# Fitting a minibinder to a carboxymuconolactone decarboxylase-like protein

A tyrosine projects from a helix of this target, offering both an aromatic face and a hydroxyl group. The target is a carboxymuconolactone decarboxylase-like domain-containing protein from Thalassospira, and the binder is a helical miniprotein of 79 residues. All structures and binding effects here are computed by a predictive model, and none is measured.

Target sequence: MNRFDFAKTSPVLFKGLYHASTVFNANTRLSKMLVEIVKCRVSQLNSCSFCLRMHRDDYLKQGGAQDKIDMLATWRNARDFEPDERAALDWAEKLTLRADTAEIDSSFTALQACFSPEEISELTMAIALINAWNRLGVAQHPFA

Starting binder: QNLEDKDFESFRLMFQMMNEAEDFKEYISKKLGGMDDEEAEEVDDYVTAAEDKAFDLYIKDGGSVEEAMKKYKEALKKY

The predicted pose of the binder on its target:
Amino acid sequence: MNRFDFAKTSPVLFKGLYHASTVFNANTRLSKMLVEIVKCRVSQLNSCSFCLRMHRDDYLKQGGAQDKIDMLATWRNARDFEPDERAALDWAEKLTLRADTAEIDSSFTALQACFSPEEISELTMAIALINAWNRLGVAQHPFA
Amino acid sequence: QNLEDKDFESFRLMFQMMNEAEDFKEYISKKLGGMDDEEAEEVDDYVTAAEDKAFDLYIKDGGSVEEAMKKYKEALKKY
């Protein structure tokens, strides 16, 4: 049922991506709860059920509220999300769904109101990494 | 058939190792009363080496996720 196992077919590339993820986790200034909620949203957008389950479980392990996960798909109209979370989620959606330049510029302006340049750079890396893992997971198996 | 068994073994191993590494670093930090940059880097280097060996058991030597995690946890206990 697997199309391939990336770790076994390309172990050097797998380890490289894994280590980029662990370096991010060890060095980021962003809160783990913010990062996990963003990873959950990106995993929803990319239809990666395995990644979504894992990051949801990590979010809950950190003391996150189940109701916030339940409302995440409708975050734009839910009261459950703070301004910094909303800016991060919008950034994640714009980058994941390949929004146009004007939408990306507007989203970036909202980020600047909440985050330092370093935090914006790190949030962008988190979004890139989860997109990569989501795409590898979905490509590897039809029930990702 | 359980979708998490064979179909996502490498991803399952990855998440288990990351979670274990996080718990281990928290344990060491607590034991030391916090870590300075040099202590944190030393722990990170040790964990990275242990992860690499556990991945090799799974990737190269045909070990199971359970065997790789056992090897990894044993290495962390020796720190």

The tyrosine is the target's Tyr18, which both helices of the binder touch. Each candidate is made from the working design, the best so far, and compared with it. Three-letter names denote target residues unless marked as the binder's.

## The Tyr18 helix and the rim near Arg53

The first candidate changes glutamate 51 to glutamine, and predicted binding is greatly improved. In the binder's second helix, the glutamate packs against Tyr18 and hydrogen-bonds to it. Glutamine keeps the packing, also rests on Thr22, and moves its hydrogen bond to that threonine. A neutral amide probably costs less to bury here than a carboxylate. This becomes the working design.

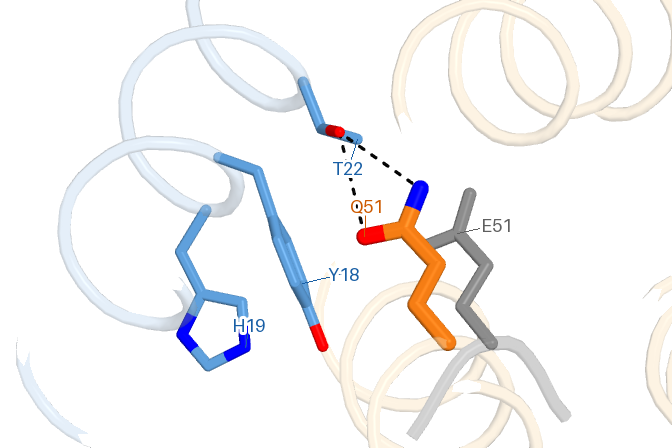
Glutamate 51 (gray) to glutamine (orange), with the target's Tyr18, His19 and Thr22 in blue. The close-ups each come from a single predicted structure, whose polar contacts are dashed; the discussion ignores those that don't recur across predictions.

Changing glutamate 4 to tyrosine leaves predicted binding about the same. At the start of the first helix, a faint contact with Arg53 gives way to packing on Phe50, apparently to no advantage. Glutamate stays.

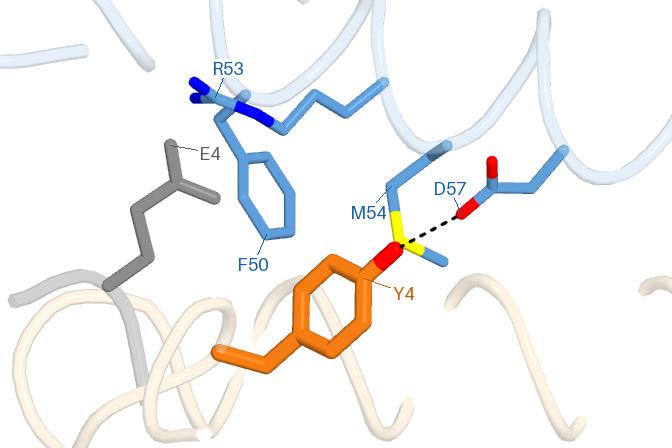
Glutamate 4 to tyrosine near Phe50, Arg53 and Met54, with the old binder overlaid on the new pose.

With glutamine 51 changed to arginine, the modelled interaction gets much weaker. Arginine still touches Tyr18 and hydrogen-bonds to Thr22, but no longer packs on the threonine. The hydrogen bond alone is evidently insufficient: the site seems to prefer a snug, uncharged side chain, so glutamine is retained.

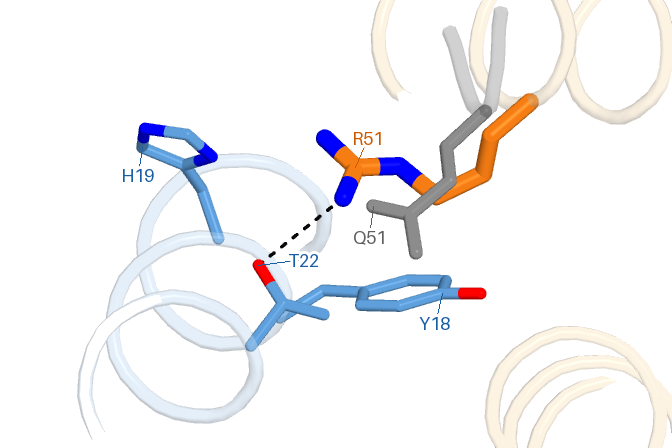
Glutamine 51 to arginine beside Tyr18, His19 and Thr22.

## The surface around Phe14 and Lys15

Replacing phenylalanine 55 with isoleucine is predicted to weaken binding. The ring, on the second helix, spans Ala7, Pro11, Phe14, Lys15 and Tyr18. Isoleucine loses Ala7 and Pro11, suggesting that it cannot cover this broad patch, and is set aside.

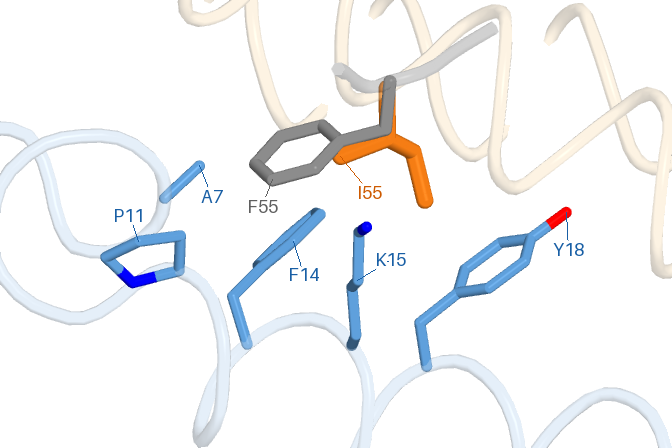
Phenylalanine 55 to isoleucine among Ala7, Pro11, Phe14, Lys15 and Tyr18.

The next candidate, phenylalanine 55 to leucine, is also predicted to bind more weakly. Leucine reaches only Lys15 and Tyr18. Hydrophobicity without the flat ring appears inadequate, and phenylalanine remains.

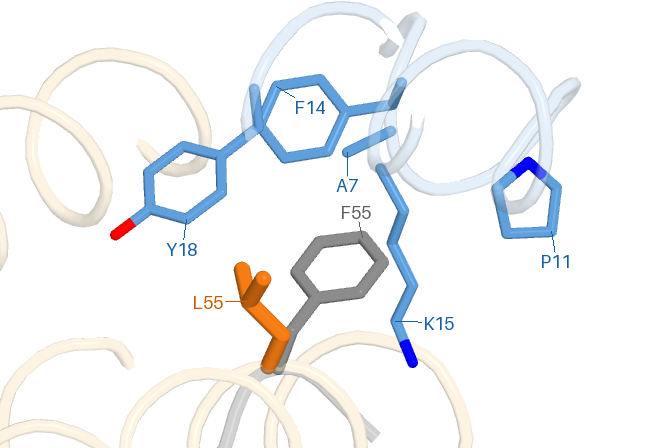
Phenylalanine 55 to leucine, with Ala7, Pro11, Phe14, Lys15 and Tyr18.

For aspartate 52 to alanine, the predicted effect is strongly negative. The aspartate lies against Lys15 and hydrogen-bonds to Tyr18 and His19, whereas alanine merely grazes Tyr18. Losing this polar anchor probably explains the drop, and the replacement is discarded.

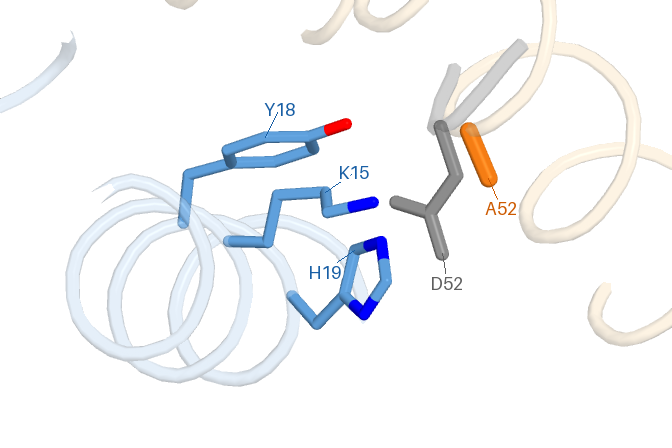
Aspartate 52 to alanine opposite Lys15, Tyr18 and His19.

Changing serine 10 to aspartate sharply reduces predicted binding. This first-helix serine packs on Phe14; aspartate keeps that contact and adds Ala7. The likely cost is a charge pressed against nonpolar groups, so serine stays.

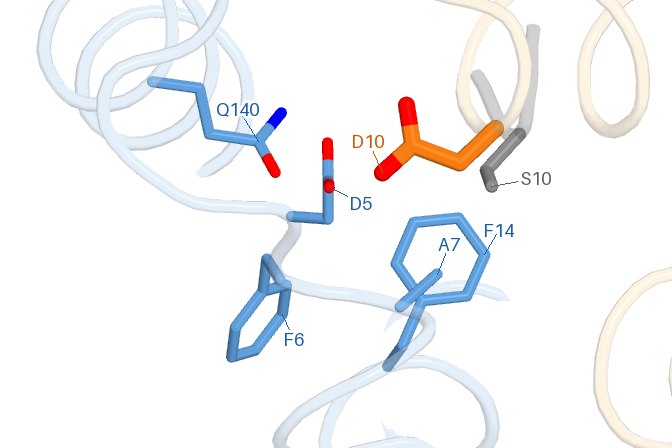
Serine 10 to aspartate near Asp5, Ala7 and Phe14.

## From Met54 to Ala26

Phenylalanine 15 to tyrosine is predicted to strengthen binding. Midway along the first helix, either ring packs on Phe50, Met54 and His55, but tyrosine also hydrogen-bonds to His55. A polar group seems to suit this partly polar surface. Tyrosine joins the working design.

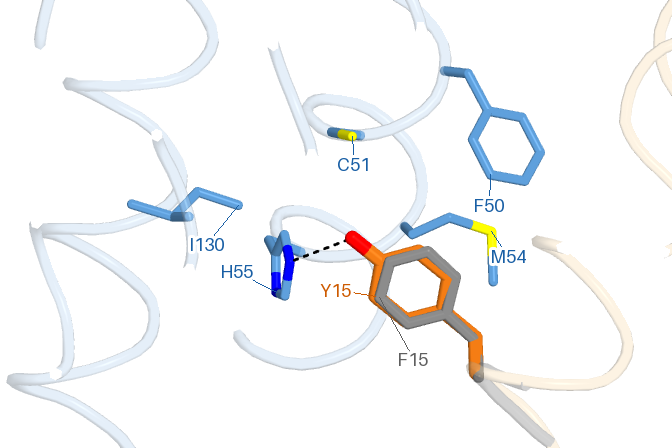
Phenylalanine 15 to tyrosine beside Phe50, Met54 and His55.

The next candidate combines methionine 14 to alanine with lysine 25 to histidine, and the modelled interaction gets stronger. Alanine keeps the methionine's contacts with Phe14 and Tyr18 but loses Trp133. Histidine, farther along the first helix, keeps the lysine's contact with Ala26 but loses its hydrogen bond to Asn27. Meanwhile, the binder's Tyr15 leaves Phe50 and His55 to hydrogen-bond with Asp58 and the Met54 backbone. The helix may settle more comfortably, but neither replacement can be credited alone. Both are carried forward.

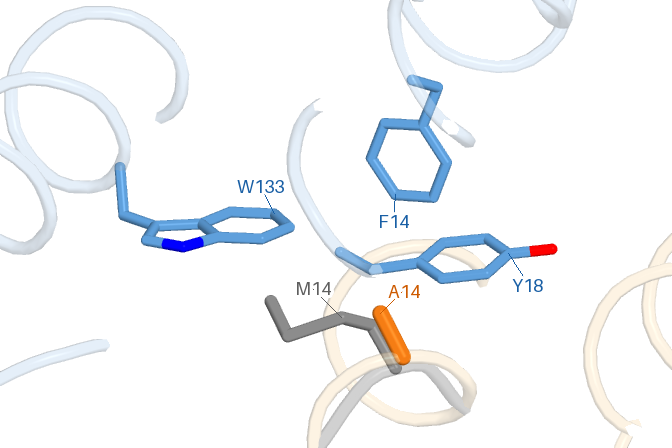
Methionine 14 to alanine, with Phe14, Tyr18 and Trp133.

Pairing arginine 12 to valine with threonine 48 to phenylalanine has no appreciable predicted effect. Valine packs on Phe50, which arginine only brushes. On the second helix, phenylalanine adds Thr22 to the threonine's contact with His19, while the binder's Asp44 loses its packing on Val23. Neither replacement is kept.

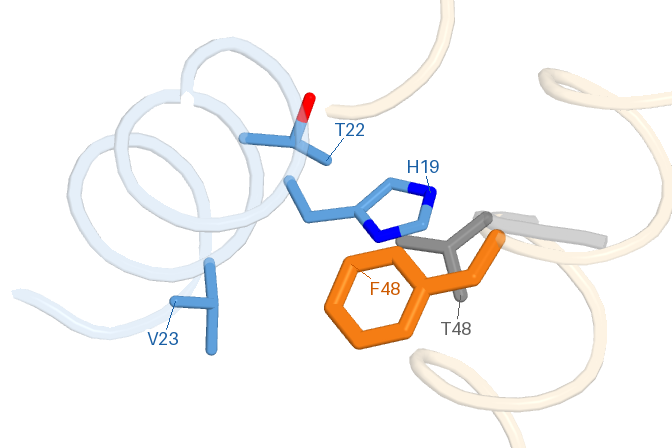
Threonine 48 to phenylalanine near His19, Thr22 and Val23.

When tyrosine 15 changes to aspartate, predicted binding is essentially unchanged. Aspartate still touches Met54, but loses the tyrosine's hydrogen bonds and brings a like charge close to Asp58. A new hydrogen bond from the binder's Asn19 to Asp58 may compensate, though the contacts do not fully explain this tolerance. Tyrosine stays, but its ring appears dispensable in this design.

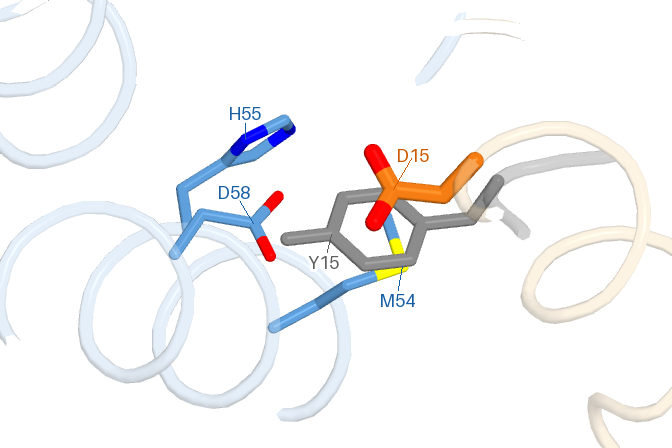
Tyrosine 15 to aspartate near Met54, His55 and Asp58.

## The Phe50 region

Glutamate 4 to tyrosine, tried in the updated working design, leaves the modelled interaction about as strong as before. Here glutamate forms a salt bridge with Arg53, while tyrosine only skims Ser49, Phe50, Arg53, Phe143 and Ala144. The salt bridge seems to contribute little, and the working design stands.

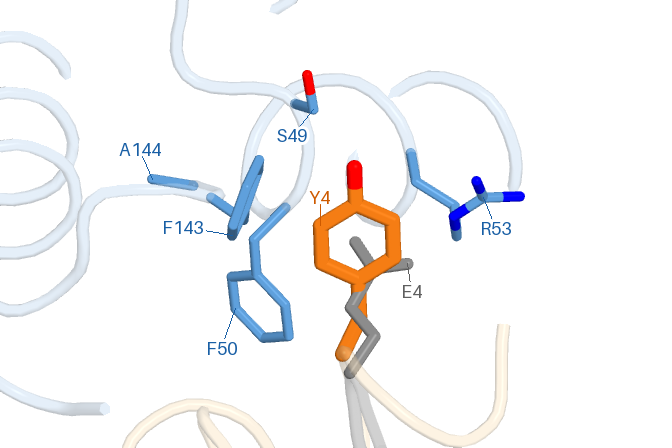
Glutamate 4 to tyrosine among Ser49, Phe50, Arg53, Phe143 and Ala144.

Phenylalanine 8 to asparagine, together with glutamate 22 to alanine, makes little difference to predicted binding. Of the ring's contacts with Phe50, Gly137, His141 and Ala144, asparagine retains only Phe50. Alanine gives up a salt bridge to Lys32. New packing by the binder's Phe11, Arg12 and Ala14 may offset these losses. The pair is not adopted.

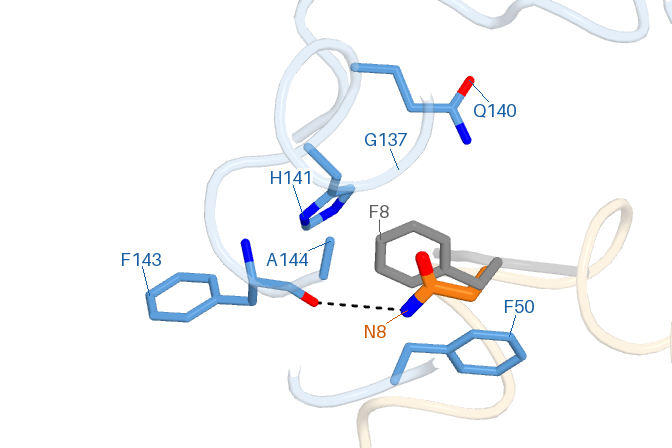
Phenylalanine 8 to asparagine near Phe50, Gly137, His141 and Ala144.

## Along the helix from Pro11 to Thr22

For phenylalanine 55 to tryptophan, the predicted effect is negative. The larger ring touches Ala7, Phe14, Lys15 and Tyr18 but misses Pro11, and the binder's Ser10 loses contact with Phe14. Isoleucine and leucine also miss Pro11, so shape probably matters more than bulk. Phenylalanine is retained.

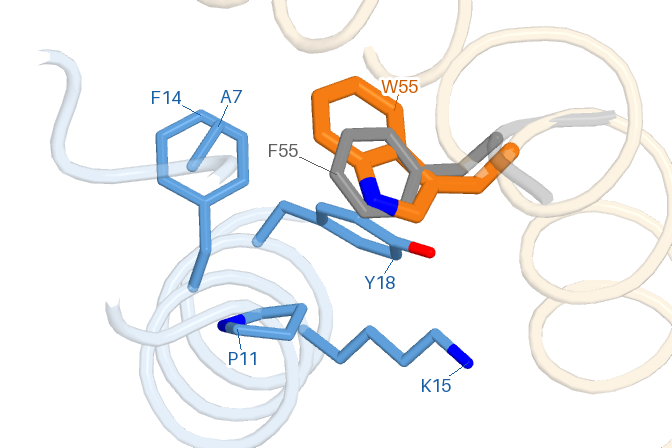
Phenylalanine 55 to tryptophan, with Ala7, Pro11, Phe14, Lys15 and Tyr18.

Predicted binding holds steady with methionine 18 changed to alanine. The first-helix methionine packs on Ser21, Thr22 and Trp133, while alanine only grazes Thr22 and Asn25. Either that packing matters little or new contacts compensate, including a hydrogen bond from the binder's Asn19 to Lys32. Methionine stays.

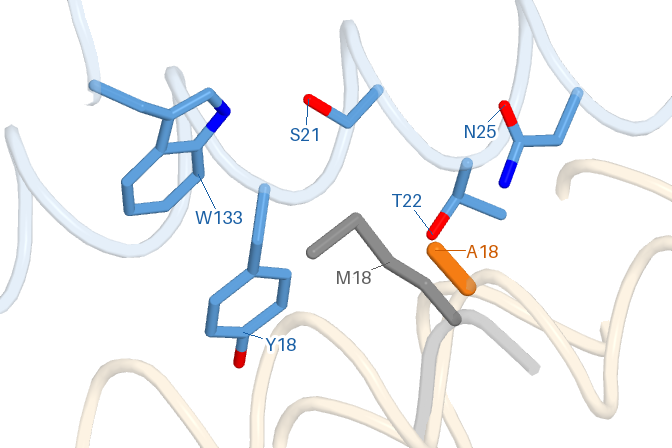
Methionine 18 to alanine near Ser21, Thr22, Asn25 and Trp133.

## The loops at Asn27 and His141

A candidate with alanine 40 changed to leucine is predicted to bind about as tightly as the working design. Early in the second helix, leucine turns a slight touch on Asn27 into packing. This polar edge probably offers little reward for hydrophobic bulk, and alanine remains.

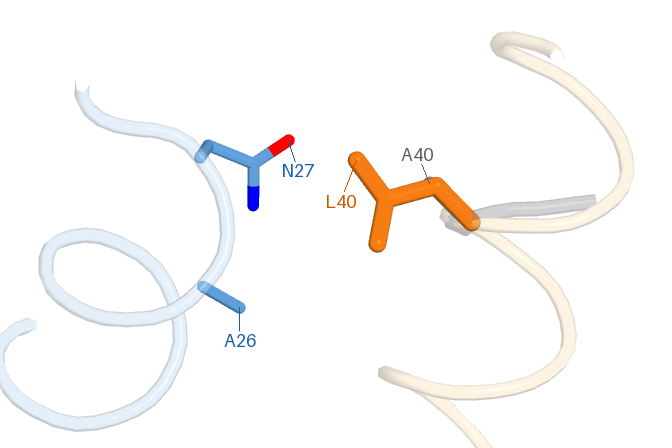
Alanine 40 to leucine beside Ala26 and Asn27.

Changing aspartate 7 to serine has a neutral predicted effect. The first-helix aspartate packs on His141 and hydrogen-bonds to it. Serine loses both interactions, while its backbone keeps a hydrogen bond to Asn2 and gains one to Gln140. The carboxylate appears unnecessary, but serine brings no gain and is not adopted.

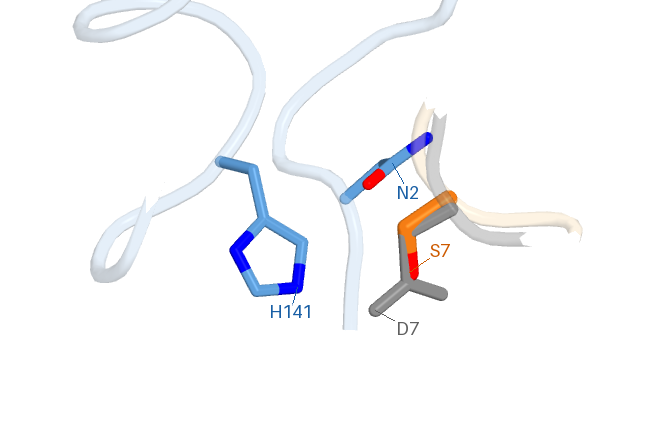
Aspartate 7 to serine, with Asn2 and His141.

## The interface as a whole

The best design overall carries glutamate 51 to glutamine, phenylalanine 15 to tyrosine, methionine 14 to alanine and lysine 25 to histidine. It is predicted to bind much more tightly than the starting binder, and its interface is modelled with confidence.

Final binder: QNLEDKDFESFRLAYQMMNEAEDFHEYISKKLGGMDDEEAEEVDDYVTAAQDKAFDLYIKDGGSVEEAMKKYKEALKKY

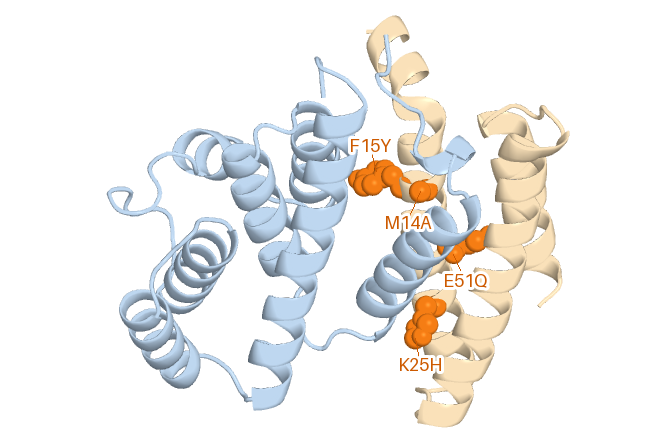
The final complex, with the target in pale blue, the binder in pale orange and side chains that differ from the start as orange spheres.

The predictions favor a close fit along the target's Tyr18 helix: a neutral amide at binder position 51 against Tyr18 and Thr22, aspartate at 52 bonding to Tyr18 and His19, and phenylalanine at 55 stretching from Ala7 and Pro11 to Tyr18. On the binder's first helix, they favor small, uncharged serine at 10, tyrosine over phenylalanine at 15 (where aspartate is also tolerated), and alanine at 14 paired with histidine at 25. The binder's Phe11 packs among Phe14, Phe50, Trp133, Leu136 and Gly137, but its importance is untested.

The replacements tried at binder positions 4, 7, 8, 12, 18, 22, 40 and 48, some only in pairs, barely shift predicted binding. The predictions argue against charge at 10 or 51, removing the carboxylate at 52, and either an aliphatic side chain or a larger ring at 55.